The target is a BON domain-containing protein from the Rhizobium/Agrobacterium group.

Target sequence: MVFKAATFHGIAPTIESENAMRSALECEVANALAVAGGLDASDVTVTAVGQEIRLAGTVATSDEVRRASAVAEAMPGVRLVRNRILVG

Starting binder, a nanobody, numbered sequentially along the chain: QVQLVESGGGLVQAGGSLRLSCVVSGSIFNIQSMGWYRQAPGKQRELVAAIGSGGDIVYVDSVKGRFTISKDNAKKTVYLQMNSLKPEDTADYFCNLKILGPGVLNVWGQGTQVTVSS

The two are predicted to dock like this:
């Protein structure tokens, strides 16, 4: 399957169901990071591979790196968090 | 086998305080996360506060400085101390545990209603 800008307008039955579920998990985590106190997640990228959440990007402090992991861990659909966020 | 029972909700005037309790029963191993969520009518459930597997505590920005999450391992209880309550905090509050076993298990309580009158 190839990513294209039009995927958010078109719906395919089976593949779209899997992509929609993955996108929902990514959105849930991203939203939680966006509203978390003491965390500027504007430069944080969230990717779901199954129920594993991968975090990347940059935050200002090491506390924020750990905080981002704790937020992602709290999301019900997340089994594992891989945190590659850098301080910078 | 694991059950959560929330208590401590009620009606309170703005500026008031409440302490929610979440008592855990059953065998608990490998807790990955424990926390409080809330859901207001017509809105999606949102994270309020959580303690992660490494002990790091997070809050949603709207409650930071007013709410405090804590736990008492001996009593198997998770608390949410809510101070300086606002009408915007009105919601059903749910306790959640995420437990690692052969798979990931999410355990939810029944919820406890908090109503903050202006």
């Amino acid at each position: 399957m190839v990513f294209k800008a039009a995927t958010f307008h078109g719906i395919a039955p089976t593949i779209e169901s899997e992509n929609a579920m993955r996108s929902a998990l990514e959105c849930e985590v991203a939203n939680a990071l966006a509203v978390a106190g003491g965390l500027d997640a504007s430069d944080v990228t969230v990717t779901a591979v199954g129920q594993e959440i991968r975090l990347a990007g940059t935050v200002a402090t090491s506390d924020e790196v750990r905080r981002a992991s704790a937020v992602a861990e709290a999301m019900p659909g997340v089994r594992l968090v891989r945190n590659r966020i850098l301080v910078g | 086998q694991v059950q959560l029972v929330e208590s401590g909700g009620g009606l309170v005037q703005a500026g008031g305080s409440l302490r929610l309790s979440c008592v855990v029963s059953g065998s608990i191993f490998n807790i990955q996360s424990m926390g409080w969520y809330r859901q207001a009518p017509g809105k999606q459930r949102e994270l309020v506060a959580a303690i992660g597997s490494g002990g790091d505590i997070v809050y949603v920005d709207s409650v930071k400085g007013r709410f405090t999450i804590s736990k008492d391992n001996a009593k198997k209880t998770v608390y949410l101390q809510m101070n300086s309550l606002k009408p915007e905090d009105t919601a059903d509050y749910f306790c959640n545990l995420k437990i690692l076993g052969p798979g990931v298990l999410n355990v939810w309580g029944q919820g406890t209603q908090v109503t903050v009158s202006s």

Every structure and every change in binding told here comes from a structure prediction model's reading of each variant's interface; nothing was measured.

Trial 1 combined Q32→L in CDR1, G52→M in CDR2 and K98→R in CDR3. Together they were predicted to destabilize the complex severely, so the starting design remained the current lead. In that lead, the side chain of binder Q32 hydrogen-bonded to the backbone of target R79, and K98 did the same with the backbones of E73, M75 and V78 while lying against P76. G52 only grazed A70 and E73. The model could not place the variant reliably, so there were no new contacts to compare. One possible factor is that leucine's side chain cannot hydrogen bond as glutamine's can.

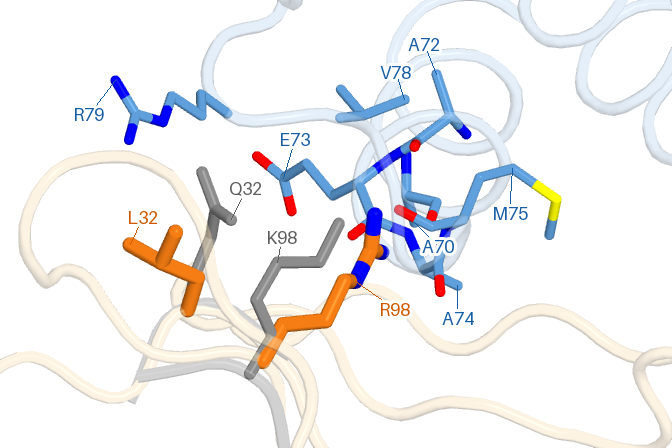
Binder substitutions Q32→L and K98→R (old side chains gray, new ones orange) modelled onto the earlier design's pose, near target residues E73, M75, V78 and R79 (blue). The close-ups each come from a single predicted structure, whose polar contacts are dashed; a bond that most other predictions lack is treated as absent in the text.

Trial 2 brought S53→G and Y59→E in CDR2, with K98→I in CDR3. Computed binding went down sharply, and the lead did not change. Binder S53 had hydrogen-bonded to target E73 through both its backbone and its side chain, Y59 had paired backbone to backbone with G37, and K98 had held its three backbone hydrogen bonds. No trustworthy arrangement emerged for the variant. Isoleucine has neither the charge nor the hydrogen-bonding ability of lysine, which may have contributed.

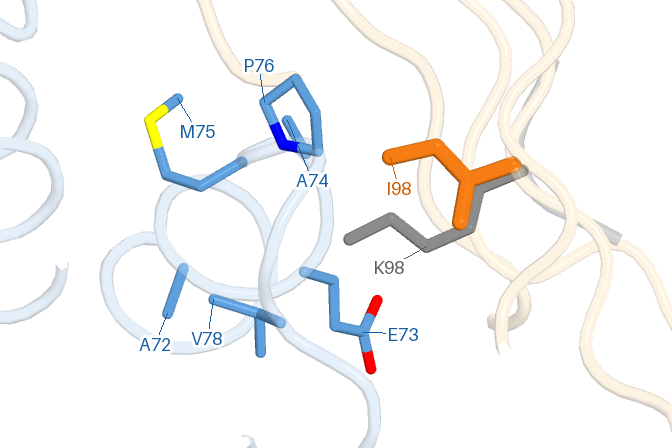
Binder substitution K98→I modelled onto the earlier design's pose, near target residues E73, M75, P76 and V78.

Trial 3 tested Q32→M in CDR1, A50→S in CDR2 and L100→F in CDR3. The set was predicted to be very harmful and was not carried forward. Q32 again stood to lose its hydrogen bond to the backbone of target R79, since methionine's side chain is a poor substitute for that role. A50 and L100 had made only marginal contact, with A74 and R79 respectively. With no dependable pose, the share of each substitution stays unknown.

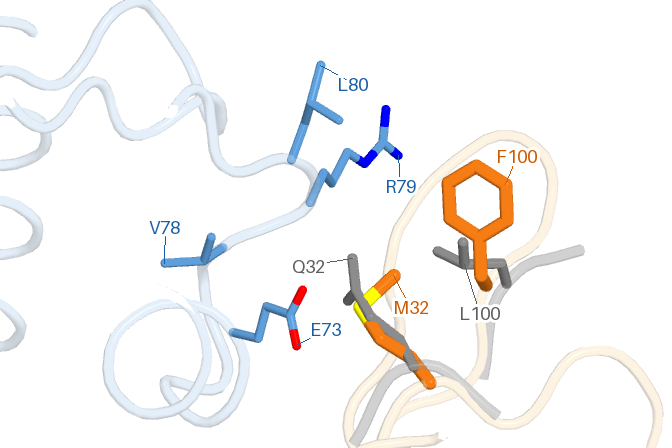
Binder substitutions Q32→M and L100→F modelled onto the earlier design's pose, near target residues E73, V78, R79 and L80.

Trial 4 paired I28→V and I31→V in CDR1 with N106→D in CDR3. This variant was predicted to stabilize the complex, and it became the current lead. Neither CDR1 position touched the target steadily before or after. N106 had hydrogen-bonded to the backbone of target P76; D106 still rested on P76 but now bonded to the backbone of G77. Nearby, K98 gained contact with A74 while giving up P76 and its bond to E73's backbone, and L47 moved off M75. Aspartate is polar too, which probably let position 106 keep a hydrogen bond, though the gain belongs to the set.

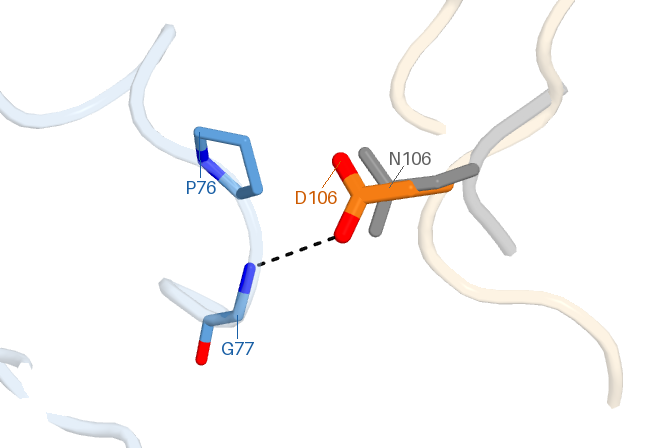
Binder substitution N106→D, near target residues P76 and G77.

Trial 5 put M34→V in CDR1, G52→I in CDR2 and D106→F in CDR3. Computed binding fell a long way, leaving the Trial 4 design in the lead. Contact at the edited sites actually grew: I52 reached target A70, and F106 spread over P76, G77, V78 and R79. K98 also regained its bond to E73's backbone. But the hydrogen bond from D106 to G77 was gone, as were both of S53's bonds to E73 and V58's contact with R67. Phenylalanine's nonpolar side chain could not replace aspartate's hydrogen bond, a likely part of the cost.

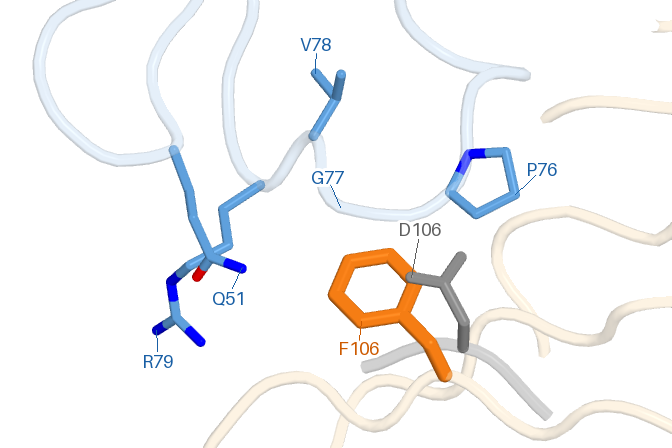
Binder substitution D106→F, near target residues P76, G77, V78 and R79.

Trial 6 introduced Q32→W and S33→M in CDR1 and D106→M in CDR3. It was predicted to be strongly harmful, and the lead stood. Q32 had been resting on target E73 while bonding to R79's backbone, S33 had brushed E73 and A74, and D106 had supplied its bond to G77's backbone. The model found no reliable docking. Methionine at 106, like phenylalanine before it, offers a largely nonpolar side chain where a hydrogen bond had been, which may have hurt.

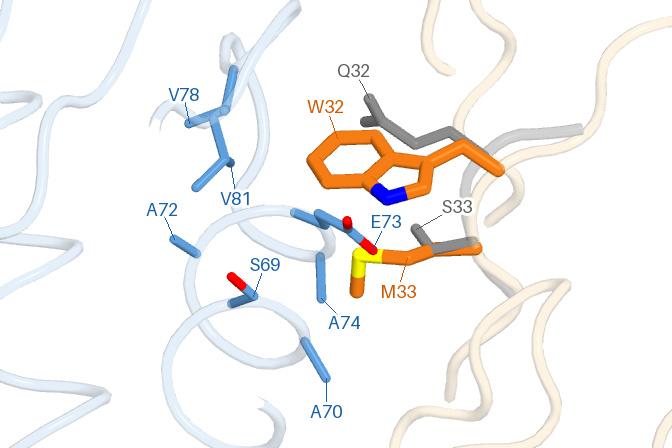
Binder substitutions Q32→W and S33→M modelled onto the earlier design's pose, near target residues A70, E73, A74 and V78.

Trial 7 joined G52→D and V58→Y in CDR2 to L105→A in CDR3. The complex was predicted to be heavily destabilized, so nothing was kept. Binder G52 sat close to target A70 and E73, V58 lay against R67 and V71, and L105 had no steady contact. The variant's pose could not be trusted. Aspartate at 52 would bring a negative charge near the negative E73, a plausible source of repulsion, though tyrosine's extra bulk at 58 was tested at the same time.

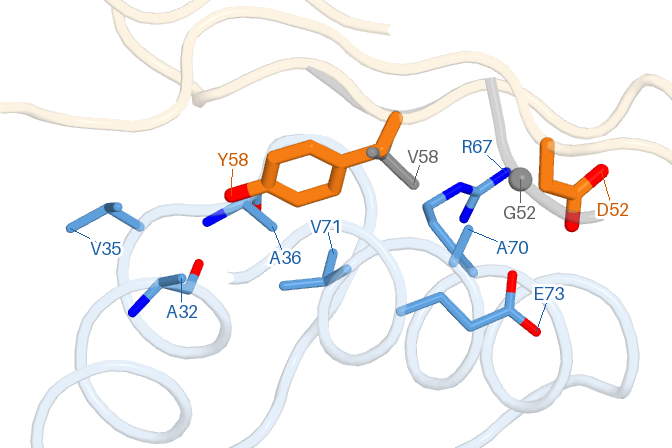
Binder substitutions V58→Y and G52→D modelled onto the earlier design's pose, near target residues R67, A70, V71 and E73.

Trial 8 changed D56→Y in CDR2, and K98→V and G101→D in CDR3. Computed binding dropped steeply; the lead was unchanged. D56 had formed a salt bridge with target R66, and G101 had bonded to R79 through its backbone. K98 had touched E73, A74 and V78 while bonding to the backbones of M75 and V78. No settled pose replaced these contacts. Valine lacks lysine's charge and hydrogen-bonding ability, so its loss at 98 may have mattered.

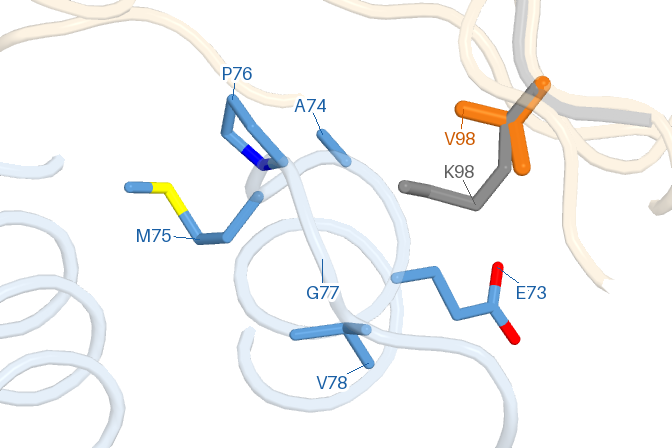
Binder substitution K98→V modelled onto the earlier design's pose, near target residues E73, A74, M75 and V78.

Trial 9 made D56→V in CDR2, with L100→K and L105→I in CDR3. The combination was predicted to be helpful and took over as the current lead. V56 gave up the salt bridge with target R66 but stayed against that residue and added A70. I105 gained contact with G77 and R79, while K100 had no steady contact. Valine's nonpolar side chain probably suits the neighboring alanine, which may offset the lost charge pairing. The trial does not show how much came from position 56 and how much from 105.

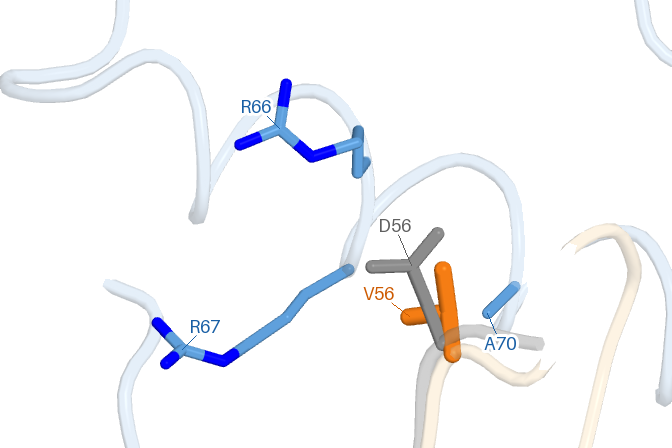
Binder substitution D56→V, near target residues R66, R67 and A70.

Trial 10 combined S53→Q in CDR2 with N96→Y and G101→L in CDR3. Computed binding went up again, and this variant became the lead. Q53 kept the backbone hydrogen bond to target E73 and rested on that residue, though the side-chain bond made by S53 disappeared. Y96 settled on A74, which N96 had only skimmed. There were losses too: residues 101 and 103 no longer bonded to R79 through their backbones, K98 left A74, and I105 left G77, while V104 gained R79. The larger side chains at 53 and 96 may have covered more of the target, but their effects were not separated.

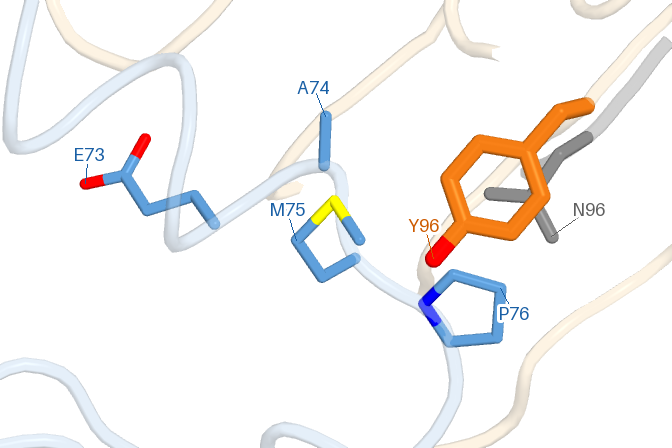
Binder substitution N96→Y, near target residues E73, A74, M75 and P76.

Trial 11 placed S33→W in CDR1, I57→W in CDR2 and Y96→V in CDR3. It was predicted to destabilize the complex greatly, and the Trial 10 design stayed in front. S33 had rested on target E73, I57 had skirted R67, and Y96 had covered A74. The model gave no dependable pose. Two tryptophans are a large addition of bulk and may have crowded the interface, while valine is smaller than the tyrosine it replaced.

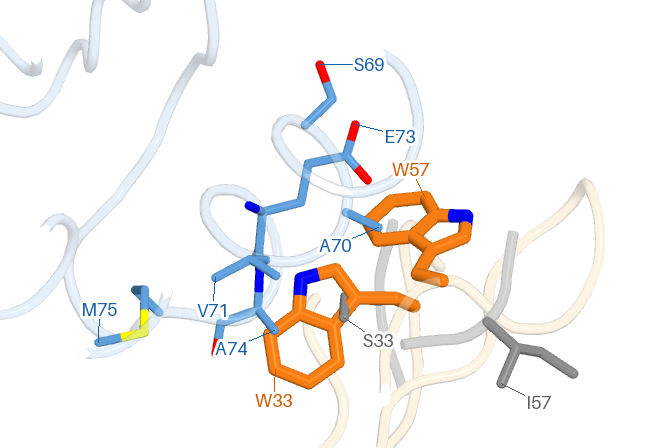
Binder substitutions S33→W and I57→W modelled onto the earlier design's pose, near target residues A70, V71, E73 and A74.

Trial 12 tried A50→S and V56→E in CDR2 with K98→L in CDR3. The set proved very harmful in the prediction and was dropped. V56 had lain against target R66, R67 and A70; K98 had touched E73 and bonded to the backbones of M75 and V78. Glutamate near two arginines might look attractive on charge alone, yet no reliable pose resulted. Leucine's inability to replace lysine's hydrogen bonds is one possible reason.

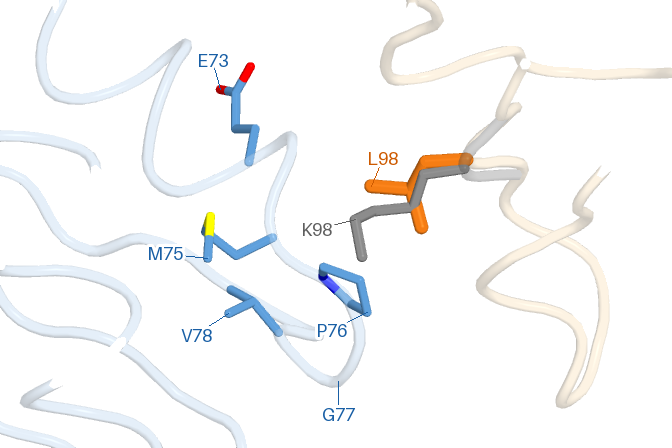
Binder substitution K98→L modelled onto the earlier design's pose, near target residues E73, M75, G77 and V78.

Trial 13 carried Q32→H in CDR1, with Y96→S and G103→I in CDR3. Computed binding went down, plainly but less drastically than in the failures so far, and the lead held. Here the pose could be read. S96 lost the contact with target A74, H32 skimmed E73 but no longer R79, and I103 still merely brushed R79. Elsewhere, Y37 and D106 came away from P76 and Q53 lost its backbone bond to E73, though K98 regained A74. Serine is much smaller than tyrosine, which likely explains the lost contact at 96.

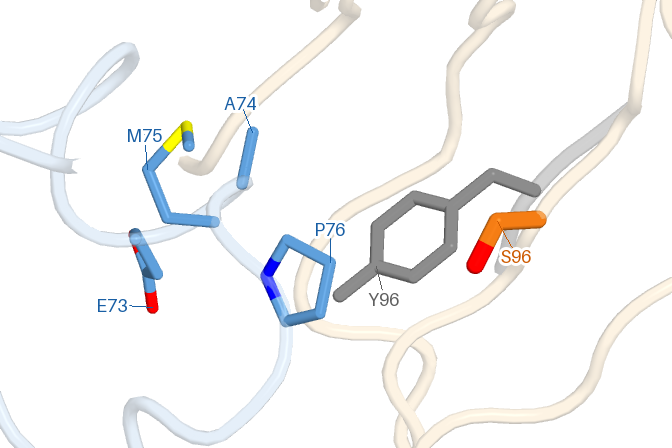
Binder substitution Y96→S, near target residues E73, A74, M75 and P76.

Trial 14 altered three CDR2 neighbors: V56→L, V58→W and Y59→I. The complex was predicted to be badly destabilized, and the lead was retained. V56 and V58 had together covered target R66, R67, A70 and V71, while Y59 paired with G37 backbone to backbone. No trustworthy pose was found. Tryptophan is far larger than valine and may not fit at 58.

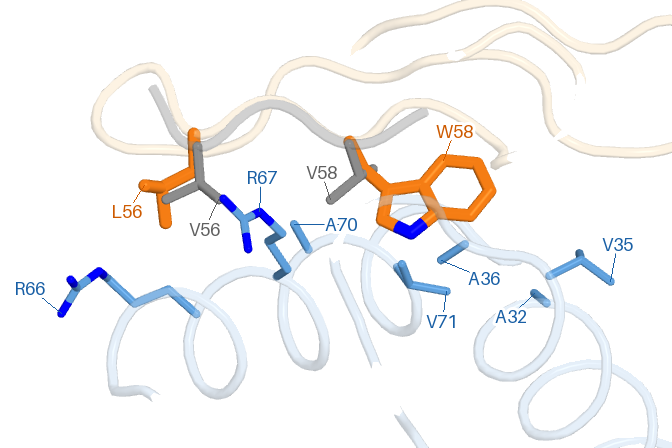
Binder substitutions V58→W and V56→L modelled onto the earlier design's pose, near target residues R66, R67, A70 and V71.

Trial 15 set S33→E in CDR1, Q53→L in CDR2 and Y96→R in CDR3. Computed binding collapsed, and none of the three was kept. S33 and Q53 had both rested on target E73, and Y96 on A74. The variant had no reliable pose. Glutamate at 33 would place like charges close together, a plausible penalty.

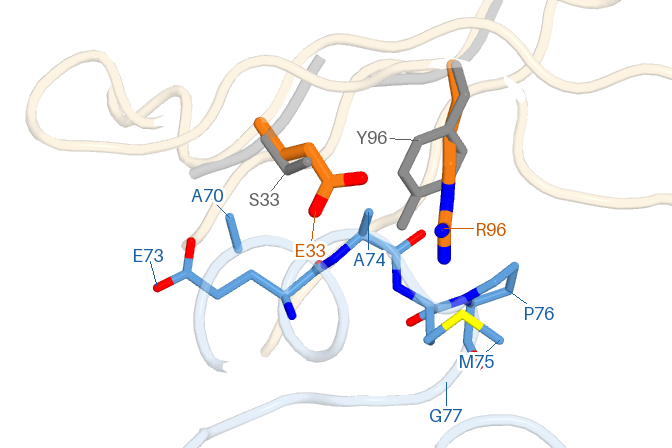
Binder substitutions Y96→R and S33→E modelled onto the earlier design's pose, near target residues E73, A74, M75 and P76.

Trial 16 used Q32→R in CDR1, with A50→K and Q53→F in CDR2. It was predicted to be severely harmful, so the lead remained. Q32 had grazed target E73 and R79, A50 had come near A74, and Q53 had held E73. Once more the model could not settle the docking. Lysine is much larger than alanine and may have crowded position 50, but the contacts do not settle the cause.

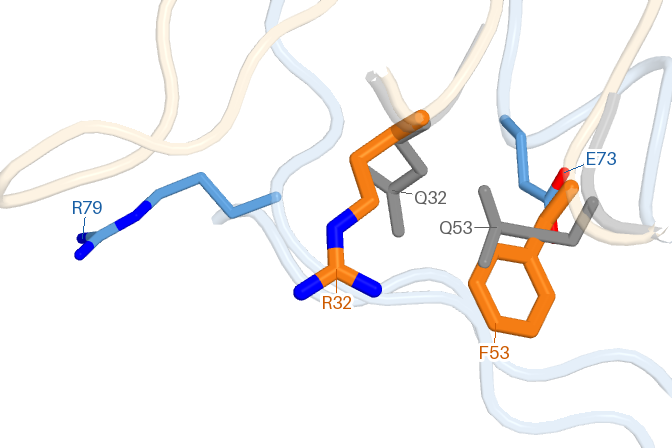
Binder substitutions Q53→F and Q32→R modelled onto the earlier design's pose, near target residues E73 and R79.

Trial 17 substituted I57→L, V58→A and Y59→R, all in CDR2. Computed binding fell heavily, and the lead was not replaced. The binder shifted on the target. L57 reached V71, but A58 merely skimmed A32, V35 and A36, and R59 lost the backbone pairing with G37. S33 gained a side-chain bond to A74's backbone, and V56 a backbone bond to R67, while Y37, L47 and Q53 lost contacts with A74 or E73. Alanine's smaller side chain probably gave up useful contact at 58.

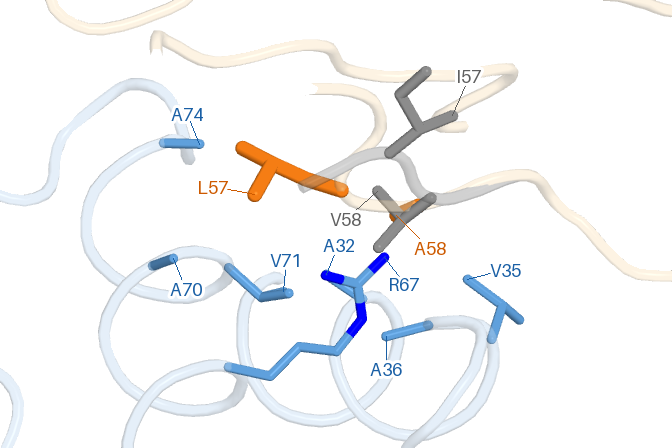
Binder substitutions V58→A and I57→L, with the old binder laid onto the new pose, near target residues V35, R67, A70 and V71.

The overall best was therefore the Trial 10 design, whose computed binding was far higher than the starting design's.

Final binder sequence: QVQLVESGGGLVQAGGSLRLSCVVSGSVFNVQSMGWYRQAPGKQRELVAAIGQGGVIVYVDSVKGRFTISKDNAKKTVYLQMNSLKPEDTADYFCYLKIKLPGVIDVWGQGTQVTVSS

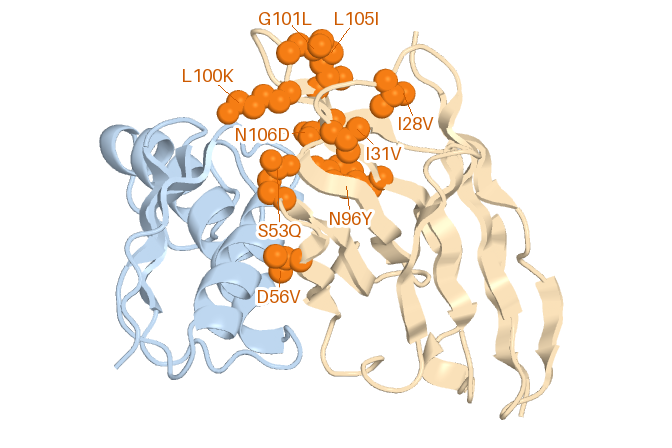
The whole final complex, with the target pale blue, the binder pale orange and the side chains that differ from the start shown as orange spheres.

For this target, the predictions favor a binder that keeps K98, whose side chain meets E73 and bonds to the backbones of M75 and V78. Arginine, isoleucine, valine and leucine there all appeared in failed sets. They also favor a compact nonpolar patch in CDR2, with V56 and V58 against R66, R67, A70 and V71; larger side chains at 58, and the smaller alanine, came with large losses. Y59 is best left alone, as its backbone pairs with G37.

Around E73 and A74, the favored choices are Q53 and a broad aromatic at 96, with small S33 and G52 beside them. Added negative charge at 33 or 52 is best avoided. At 106, a polar side chain able to bond to the backbone near P76 and G77 is favored over phenylalanine or methionine. Q32 is also worth keeping, since no replacement tried there came with a gain. Framework residues Y37, L47, V60, D61, K64 and W108 also touch the target but were never varied. Because substitutions always came in threes, these are leanings, not isolated effects.